The target is a DNA polymerase beta domain protein from Desulfurobacteriaceae, possibly a single domain of a larger protein.

Target sequence: MKGADVVRLLREKKDYLRREFGVKELLLFGSFARGDEGEESDVDLVVEFFPEYETFRNYMALKGYLEELLGRPLDLLVKGGIKRHFLTEIEKEALNV

The binder is an antibody Fv, numbered sequentially along each chain.

Starting design: VH: QVQLVESGGGLIQPGGSLRLSCAASGFFLLLYYMSWVRQAPGKGLEWVSVIEQDGDTKYADSVKGRFTISRDNSKNTLYLQMNSLRAEDTAVYYCARLFHLFDVFDYWGQGTLVTVSS VL: QSALTQPPSASGSPGQSVTISCTGTSSDIAGGDYVSWYQQHPGKAPKLMIYEDSYRLSGVPDRFSGSKSGNTASLTVSGLQAEDEADYYCSSYDDDLGRPVFGGGTKLTVL

This is the structural model for those sequences.
């Protein structure tokens, strides 16, 4: 599975993710965004939730849904929990979904 | 899957030093807050230290100035350098991932025993 | 001393219910901070069981339930079984310390 396949699958579910999990924005970063993923690479995502959806229960539900959708392990970060300068570095390589 | 594996515990005399390691797999530890939590025999959990995404560190008062948390991102490994060890530092030391946005320790290692005794 | 107070022990017979309390100060539990519960069997690492006051992690039996009222969180174990014998810790963010803290722990004995 390539980074473009990940982006396509996530974009197909964009309205569902917004309605069911309150996903405002979703970014792909890491090896899949750079195109250097290996056989065992995790998918790396940053999610921004609408404020009322930013809970651990919703995070865990979204993570489970996306892991099933993508068929592989996922490292899912929440934008509100990332320090600004670190987020800036992630955004330099990230692909918007 | 996420795994945390501690090592480096053992028997040491008071005043000695030890370095604990925690090898992480299944995630990049630089993306998370990482903590050491210890438990003296028959006692409760005591938070020891945290290293944050940007490398900032915090320590419990009981270890400040004696213990240093650090990491090697290229090895995905967390460290605890323990100097000037005392008998009250005797404990099982756990490596734990802190999901700080939600204030949960969601993954824990098996722990490594440090015994400080003459 | 932690800002979260738990009874040091609790006990019950198989099939009964036991409730473990976790009482904070006004700057943590009563202030709206979420409470988490950790279970620790002898010789094992703690594991997260309950988060956000009342939600069970996947794989945690539904006989474990969390609740919160005012300044006190509670973990109730119904239908008590031998394997529930363990230490239980509550945790919550402490606004004064700027970090999560653990309660003193409760040793649950199944009689």
């Amino acid at each position: 599975m390539k980074g473009a396949d990940v982006v396509r699958l996530l974009r197909e579910k964009k309205d569902y993710l917004r309605r069911e999990f309150g996903v405002k924005e979703l970014l792909l970063f890491g090896s899949f965004a750079r195109g250097d993923e290996g056989e065992e690479s995790d998918v790396d995502l940053v999610v921004e939730f609408f404020p009322e959806y930013e809970t651990f229960r919703n995070y865990m539900a979204l993570k489970g849904y996306l892991e099933e959708l993508l068929g592989r392990p996922l490292d899912l970060l929440v934008k509100g929990g990332i320090k600004r300068h670190f987020l800036t570095e992630i955004e330099k390589e990230a692909l918007n979904v | 899957q996420v795994q945390l594996v501690e090592s480096g515990g053992g028997l040491i005399q008071p005043g000695g030093s030890l370095r604990l390691s925690c090898a992480a797999s299944g995630f990049f530890l630089l993306l998370y807050y990482m903590s050491w939590v210890r438990q003296a025999p028959g006692k409760g959990l005591e938070w020891v230290s945290v290293i944050e995404q940007d490398g900032d560190t915090k320590y419990a008062d009981s270890v400040k100035g004696r213990f240093t948390i650090s990491r090697d991102n290229s090895k995905n490994t967390l460290y605890l350098q323990m100097n000037s060890l005392r008998a009250e530092d005797t404990a099982v030391y756990y490596c734990a991932r802190l999901f700080h946005l939600f204030d949960v320790f969601d993954y824990w290692g098996q722990g490594t025993l440090v015994t400080v005794s003459s | 001393q932690s800002a979260l107070t738990q009874p040091p022990s609790a006990s019950g017979s198989p099939g009964q219910s036991v409730t473990i309390s976790c009482t904070g100060t006004s700057s943590d539990i009563a202030g709206g901070d979420y409470v988490s519960w950790y279970q620790q069997h002898p010789g094992k690492a703690p594991k997260l069981m309950i988060y956000e006051d009342s939600y069970r992690l996947s794989g945690v039996p539904d006989r474990f339930s969390g609740s919160k009222s005012g300044n006190t969180a509670s973990l109730t174990v119904s239908g008590l079984q031998a394997e529930d014998e363990a230490d239980y810790y509550c945790s919550s963010y402490d606004d004064d310390l700027g970090r999560p803290v653990f309660g003193g722990g409760t040793k649950l004995t199944v009689l």

The target's site spans helix residues F56, R57, Y59, M60, K63 and F86, strand residues D44 and D75 to V78, and loop residues including F29, E54, T55 and G80 to K83. Below, binder residues are marked heavy or light, and unmarked residues are the target's. All structures and outcomes here are computed predictions, not laboratory measurements.

## Variant 1

What happens when the starting design takes heavy F27M, E52W and Q53S?

Prediction: It ranks far lower, and the model cannot place it reliably. Heavy F27 only grazed D75, but in CDR-H2, heavy E52 formed a salt bridge with K83 and heavy Q53 hydrogen-bonded to the G81 and K83 backbone. Disturbing these polar contacts may be the cost.

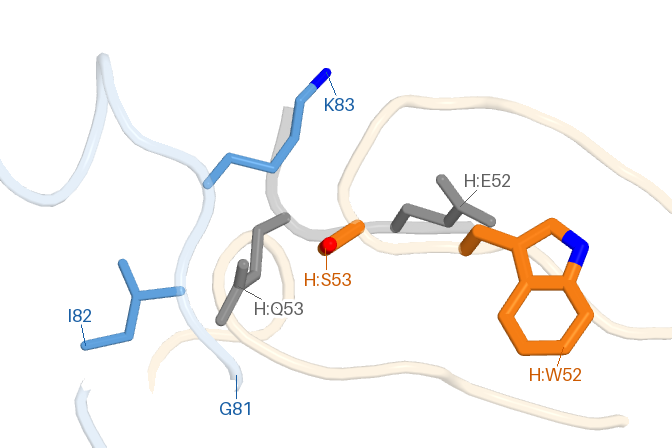
Heavy Q53S and E52W near G81, I82 and K83, with old side chains gray, new ones orange and target residues blue. Throughout, dashed lines are the polar contacts of just the one model drawn; a bond that most other predictions lack is treated as absent in the text.

## Variant 2

How do heavy F99P and light Y51F fare together?

Prediction: The pair ranks far lower. Heavy P99 in CDR-H3 still contacts F56 and Y59, and light F51 in the framework still contacts F56 and R57, though heavy F102 leaves E54. These contacts explain little; proline may strain the loop.

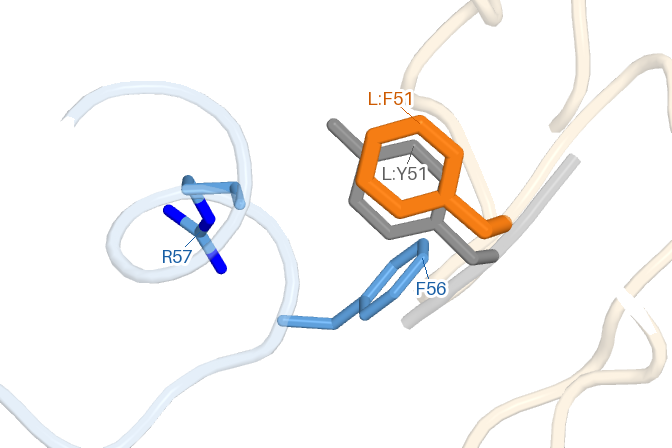
Light Y51F beside F56 and R57.

## Variant 3

What follows from heavy H100S with light E52H and Y55I?

Prediction: The design ranks far lower, with no dependable binding geometry. Heavy H100 lay against G81. In CDR-L2, light E52 paired with R57 and bonded to the F56 backbone, while light Y55 hydrogen-bonded to R57. Removing the arginine's partners is a plausible cause.

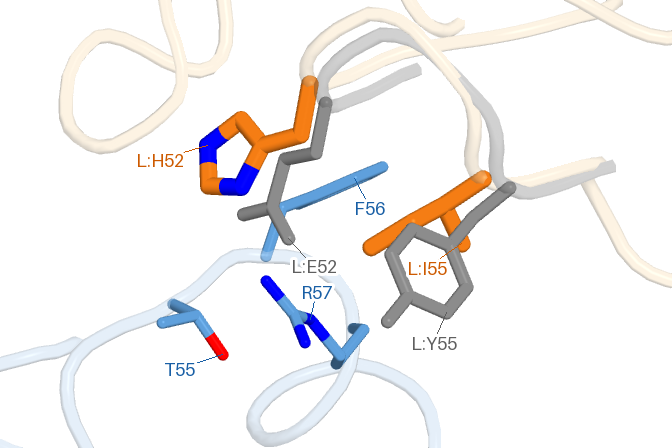
Light E52H and Y55I, overlaid on the earlier pose, near T55, F56 and R57.

## Variant 4

Where does a design with heavy F28N, heavy Y32F and light Y34K rank?

Prediction: Higher, making it the best design so far. In CDR-H1, heavy F28 only brushed D44 and D75, whereas heavy N28 hydrogen-bonds to D75 through its backbone. Heavy F32 gives up the tyrosine's bond to D75 but packs against D75 and L77. Light 34 makes no lasting contact, while light Y51 and L57 now reach M60. A small polar residue may suit the acidic patch, but no substitution is tested alone. All three carry forward.

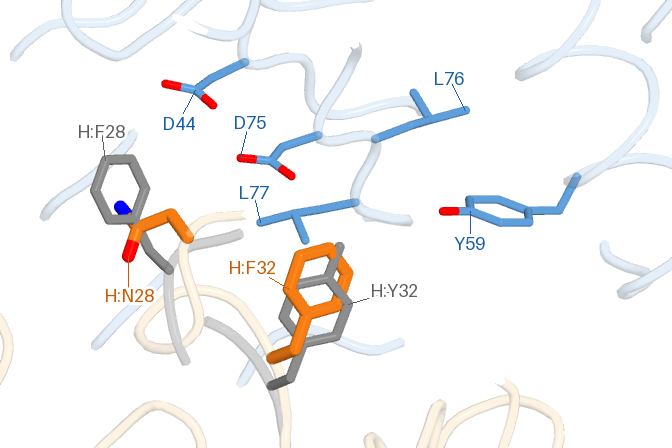
Heavy Y32F and F28N near D44, D75 and L77.

## Variant 5

What do heavy L31K and E52K do?

Prediction: They rank far lower. Heavy K31 gains salt bridges with D44 and D75, but heavy K52 puts a positive charge beside K83, and heavy D54 and D56 lose their bridges to that lysine. Repulsion there probably outweighs any gain.

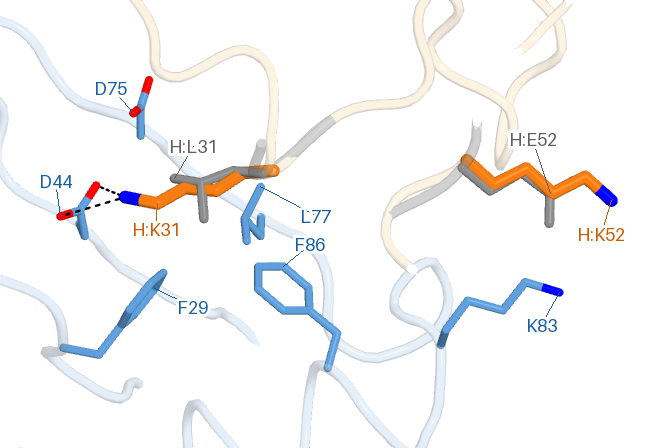
Heavy L31K and E52K near D44, D75 and K83.

## Variant 6

How does heavy F102K fare alone?

Prediction: This single substitution ranks far lower. The CDR-H3 phenylalanine nestled among E54, T55, F56, Y59 and V78; lysine holds no stable contact, and the light chain loses M60. The largely nonpolar pocket seems to need a ring more than a flexible, charged side chain.

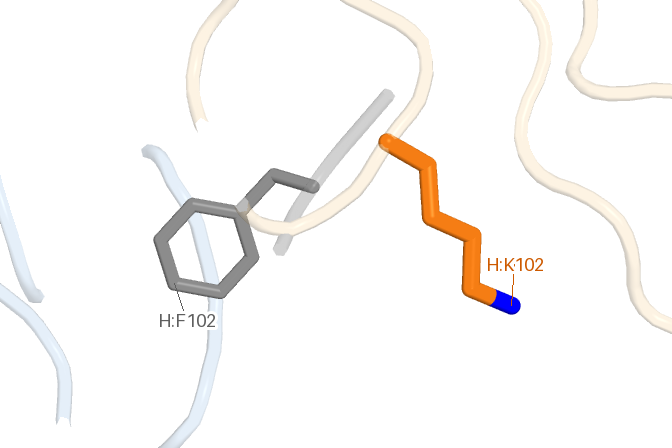
Heavy F102K, with the old binder overlaid on the new pose and no target residue near enough to draw.

## Variant 7

What is the effect of heavy L31E?

Prediction: The ranking is about level, and leucine stays. Like leucine, glutamate packs against F29, L77 and F86, but it brings negative charge near D44 and D75. Retained packing and new contacts elsewhere, including heavy Q53 with G81, may offset the repulsion.

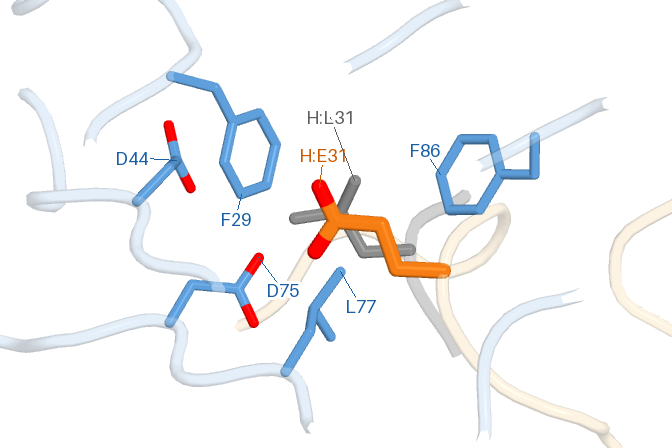
Heavy L31E among F29, D44, D75, L77 and F86.

## Variant 8

And light Y51W?

Prediction: It ranks lower. Tryptophan keeps F56 and R57 but loses M60, as does light L57, and light E52 drops its bond to the F56 backbone. The larger ring probably crowds the fit against this helix.

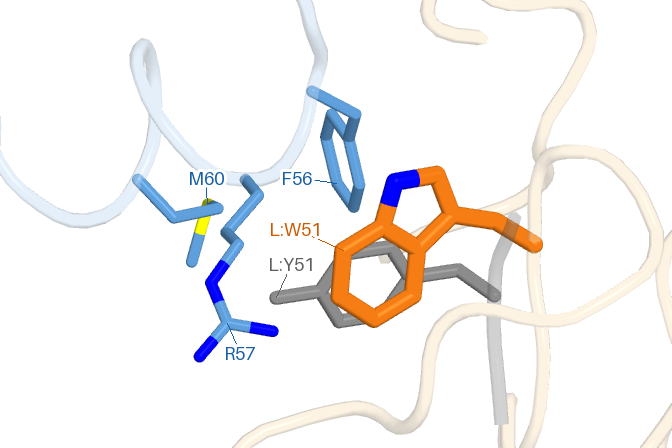
Light Y51W near F56, R57 and M60.

## Variant 9

How does heavy L30F compare with the best design so far?

Prediction: It ranks about the same and is not kept. Either CDR-H1 side chain only skims F86, so the ring appears to add little, although heavy N28 gains a hydrogen bond to D75.

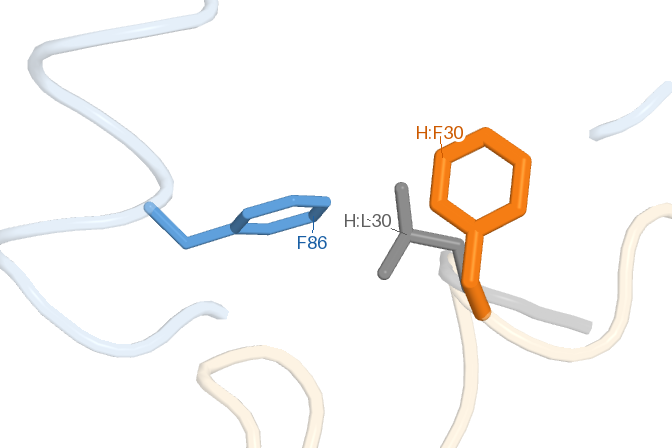
Heavy L30F beside F86.

## Variant 10

What comes of heavy F99Y with light L57V?

Prediction: A far lower rank. Heavy Y99 keeps F56 and Y59 and adds a hydrogen bond to the V78 backbone, but the shorter light V57 in CDR-L2 no longer reaches M60. Either the lost packing or a poorly accommodated hydroxyl could be responsible.

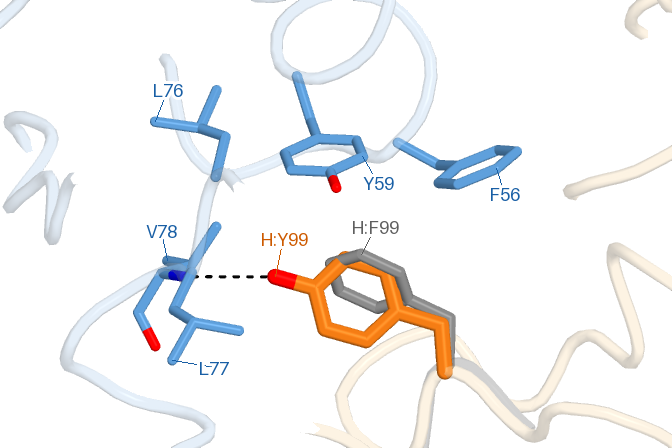
Heavy F99Y near F56, Y59 and V78.

## Variant 11

Where does heavy L31P land?

Prediction: Lower than the best design so far. Proline retains L77 and F86 but loses F29 and D75, and the light chain slips off M60. Since glutamate is tolerated here, reach or backbone freedom may matter more than hydrophobicity.

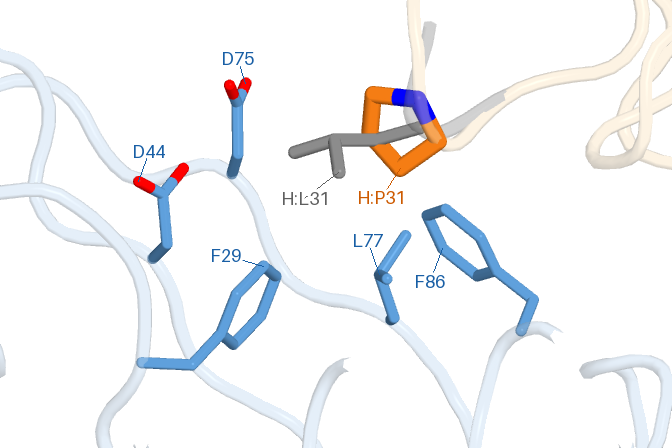
Heavy L31P near F29, D75, L77 and F86.

## Variant 12

What about heavy L30G?

Prediction: It ranks higher and carries forward. Position 30 still hardly meets F86, but heavy N28 now packs against D75 and gains a hydrogen bond to it. Phenylalanine at 30 gave that bond too, so it cannot be the whole explanation. Glycine's flexibility may let CDR-H1 settle more closely.

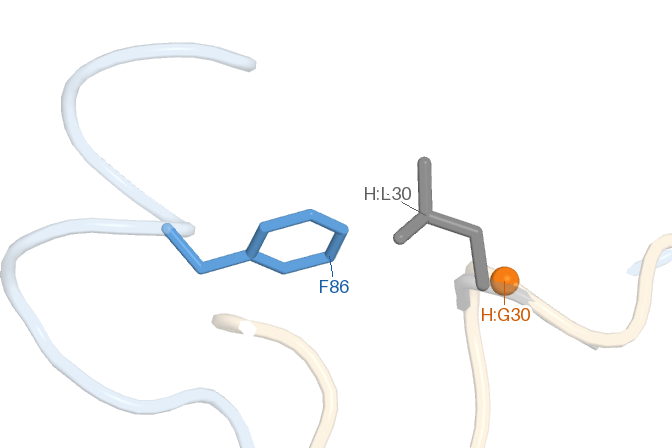
Heavy L30G beside F86.

## Variant 13

How do heavy N28Y, heavy F99D and light D33R fare?

Prediction: Together they rank lower. Heavy Y28 reaches D42 and keeps the backbone bond to D75, but loses asparagine's side-chain bonds to D44 and D75. Heavy D99 only grazes F56 and Y59, where phenylalanine packed. Light 33 stays off the interface. Either heavy-chain loss could explain the drop.

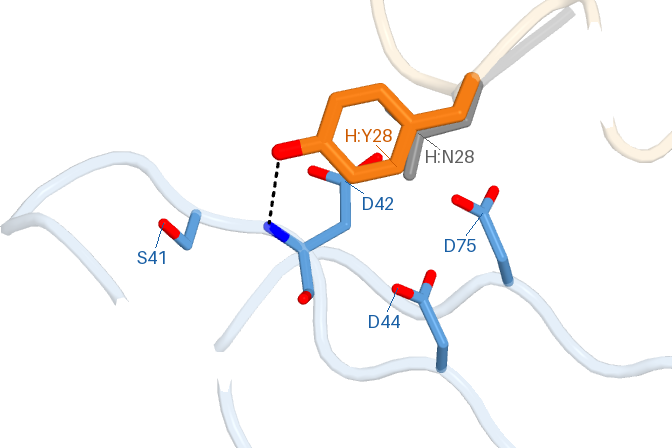
Heavy N28Y near D42, D44 and D75.

## Variant 14

What results from heavy F27Y and K58E?

Prediction: The pair ranks higher and is kept. Heavy 27 only brushes D42 and D75 before and after, and heavy 58 in CDR-H2 has no stable target contact. Elsewhere, heavy F102 gains packing with V78, light E52 bonds to the R57 backbone, and light Y55 bonds to R57. The effect looks indirect, and neither substitution can be credited alone.

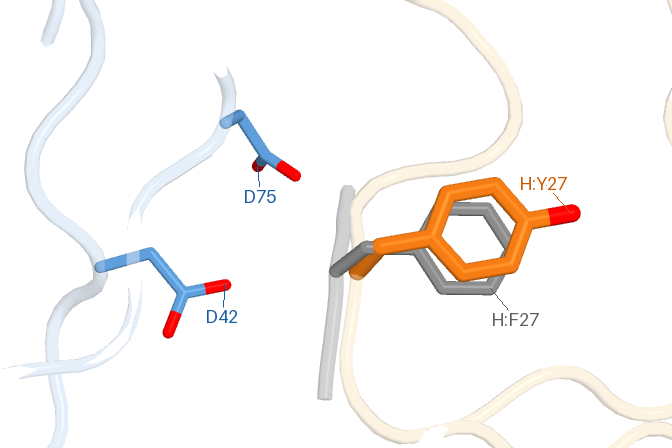
Heavy F27Y near D42 and D75.

## Variant 15

What happens with heavy Q53Y and F102E?

Prediction: The variant ranks far lower, and its placement is uncertain. Heavy Q53 bonded to the K83 backbone and lay against F86, while heavy F102 filled the pocket by F56 and Y59. As with lysine, a charge at 102 probably suits that pocket poorly, though heavy Y53 may contribute.

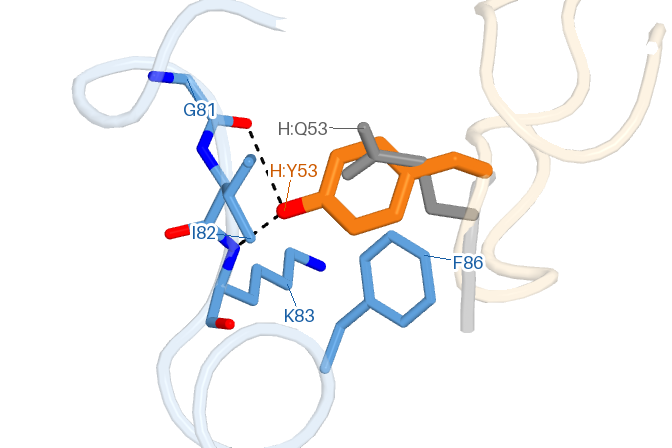
Heavy Q53Y near G81, K83 and F86.

## Variant 16

How do heavy L31I, heavy F99M and light Y51W compare?

Prediction: They rank far lower. Heavy I31 loses F29, while heavy M99 keeps Y59. Light W51 again loses M60, and the light E52 and Y55 bonds to R57 disappear. Tryptophan ranked lower alone, so it likely accounts for part of the fall.

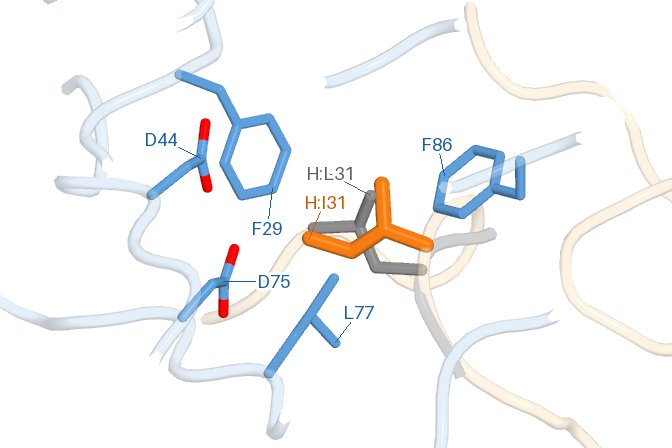
Heavy L31I near F29, D75, L77 and F86.

## The resulting design

Variant 14 is the best overall, ranking far higher than the start with a confidently predicted interface. It carries heavy F27Y, F28N, L30G, Y32F and K58E, plus light Y34K.

Final design: VH: QVQLVESGGGLIQPGGSLRLSCAASGYNLGLFYMSWVRQAPGKGLEWVSVIEQDGDTEYADSVKGRFTISRDNSKNTLYLQMNSLRAEDTAVYYCARLFHLFDVFDYWGQGTLVTVSS VL: QSALTQPPSASGSPGQSVTISCTGTSSDIAGGDKVSWYQQHPGKAPKLMIYEDSYRLSGVPDRFSGSKSGNTASLTVSGLQAEDEADYYCSSYDDDLGRPVFGGGTKLTVL

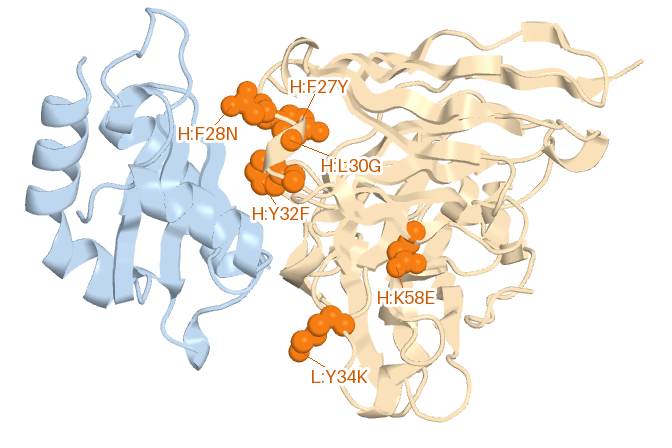
The final complex, with the target pale blue, the binder pale orange and changed side chains as orange spheres.

## What this target wants

The predictions favor a nonpolar CDR-H3 core: heavy F102 in the pocket by F56, Y59 and V78, supported by heavy F99, L101 and V104. Along the helix, they favor light Y51 and L57 against M60, with light E52 and Y55 hydrogen-bonding at R57.

Around K83, they favor acidic heavy E52, D54 and D56, with heavy Q53 bonding to the backbone. In CDR-H1, they favor a small polar heavy N28 at D75, glycine at heavy 30, a side chain at heavy 31 that reaches F29, L77 and F86, and heavy F32 over L77.

They disfavor lysine at heavy 102, proline at heavy 31 and tryptophan at light 51. Combined substitutions also suggest avoiding glutamate at heavy 102, positive charge beside K83, replacement of heavy F99 and removal of the partners of R57 or M60.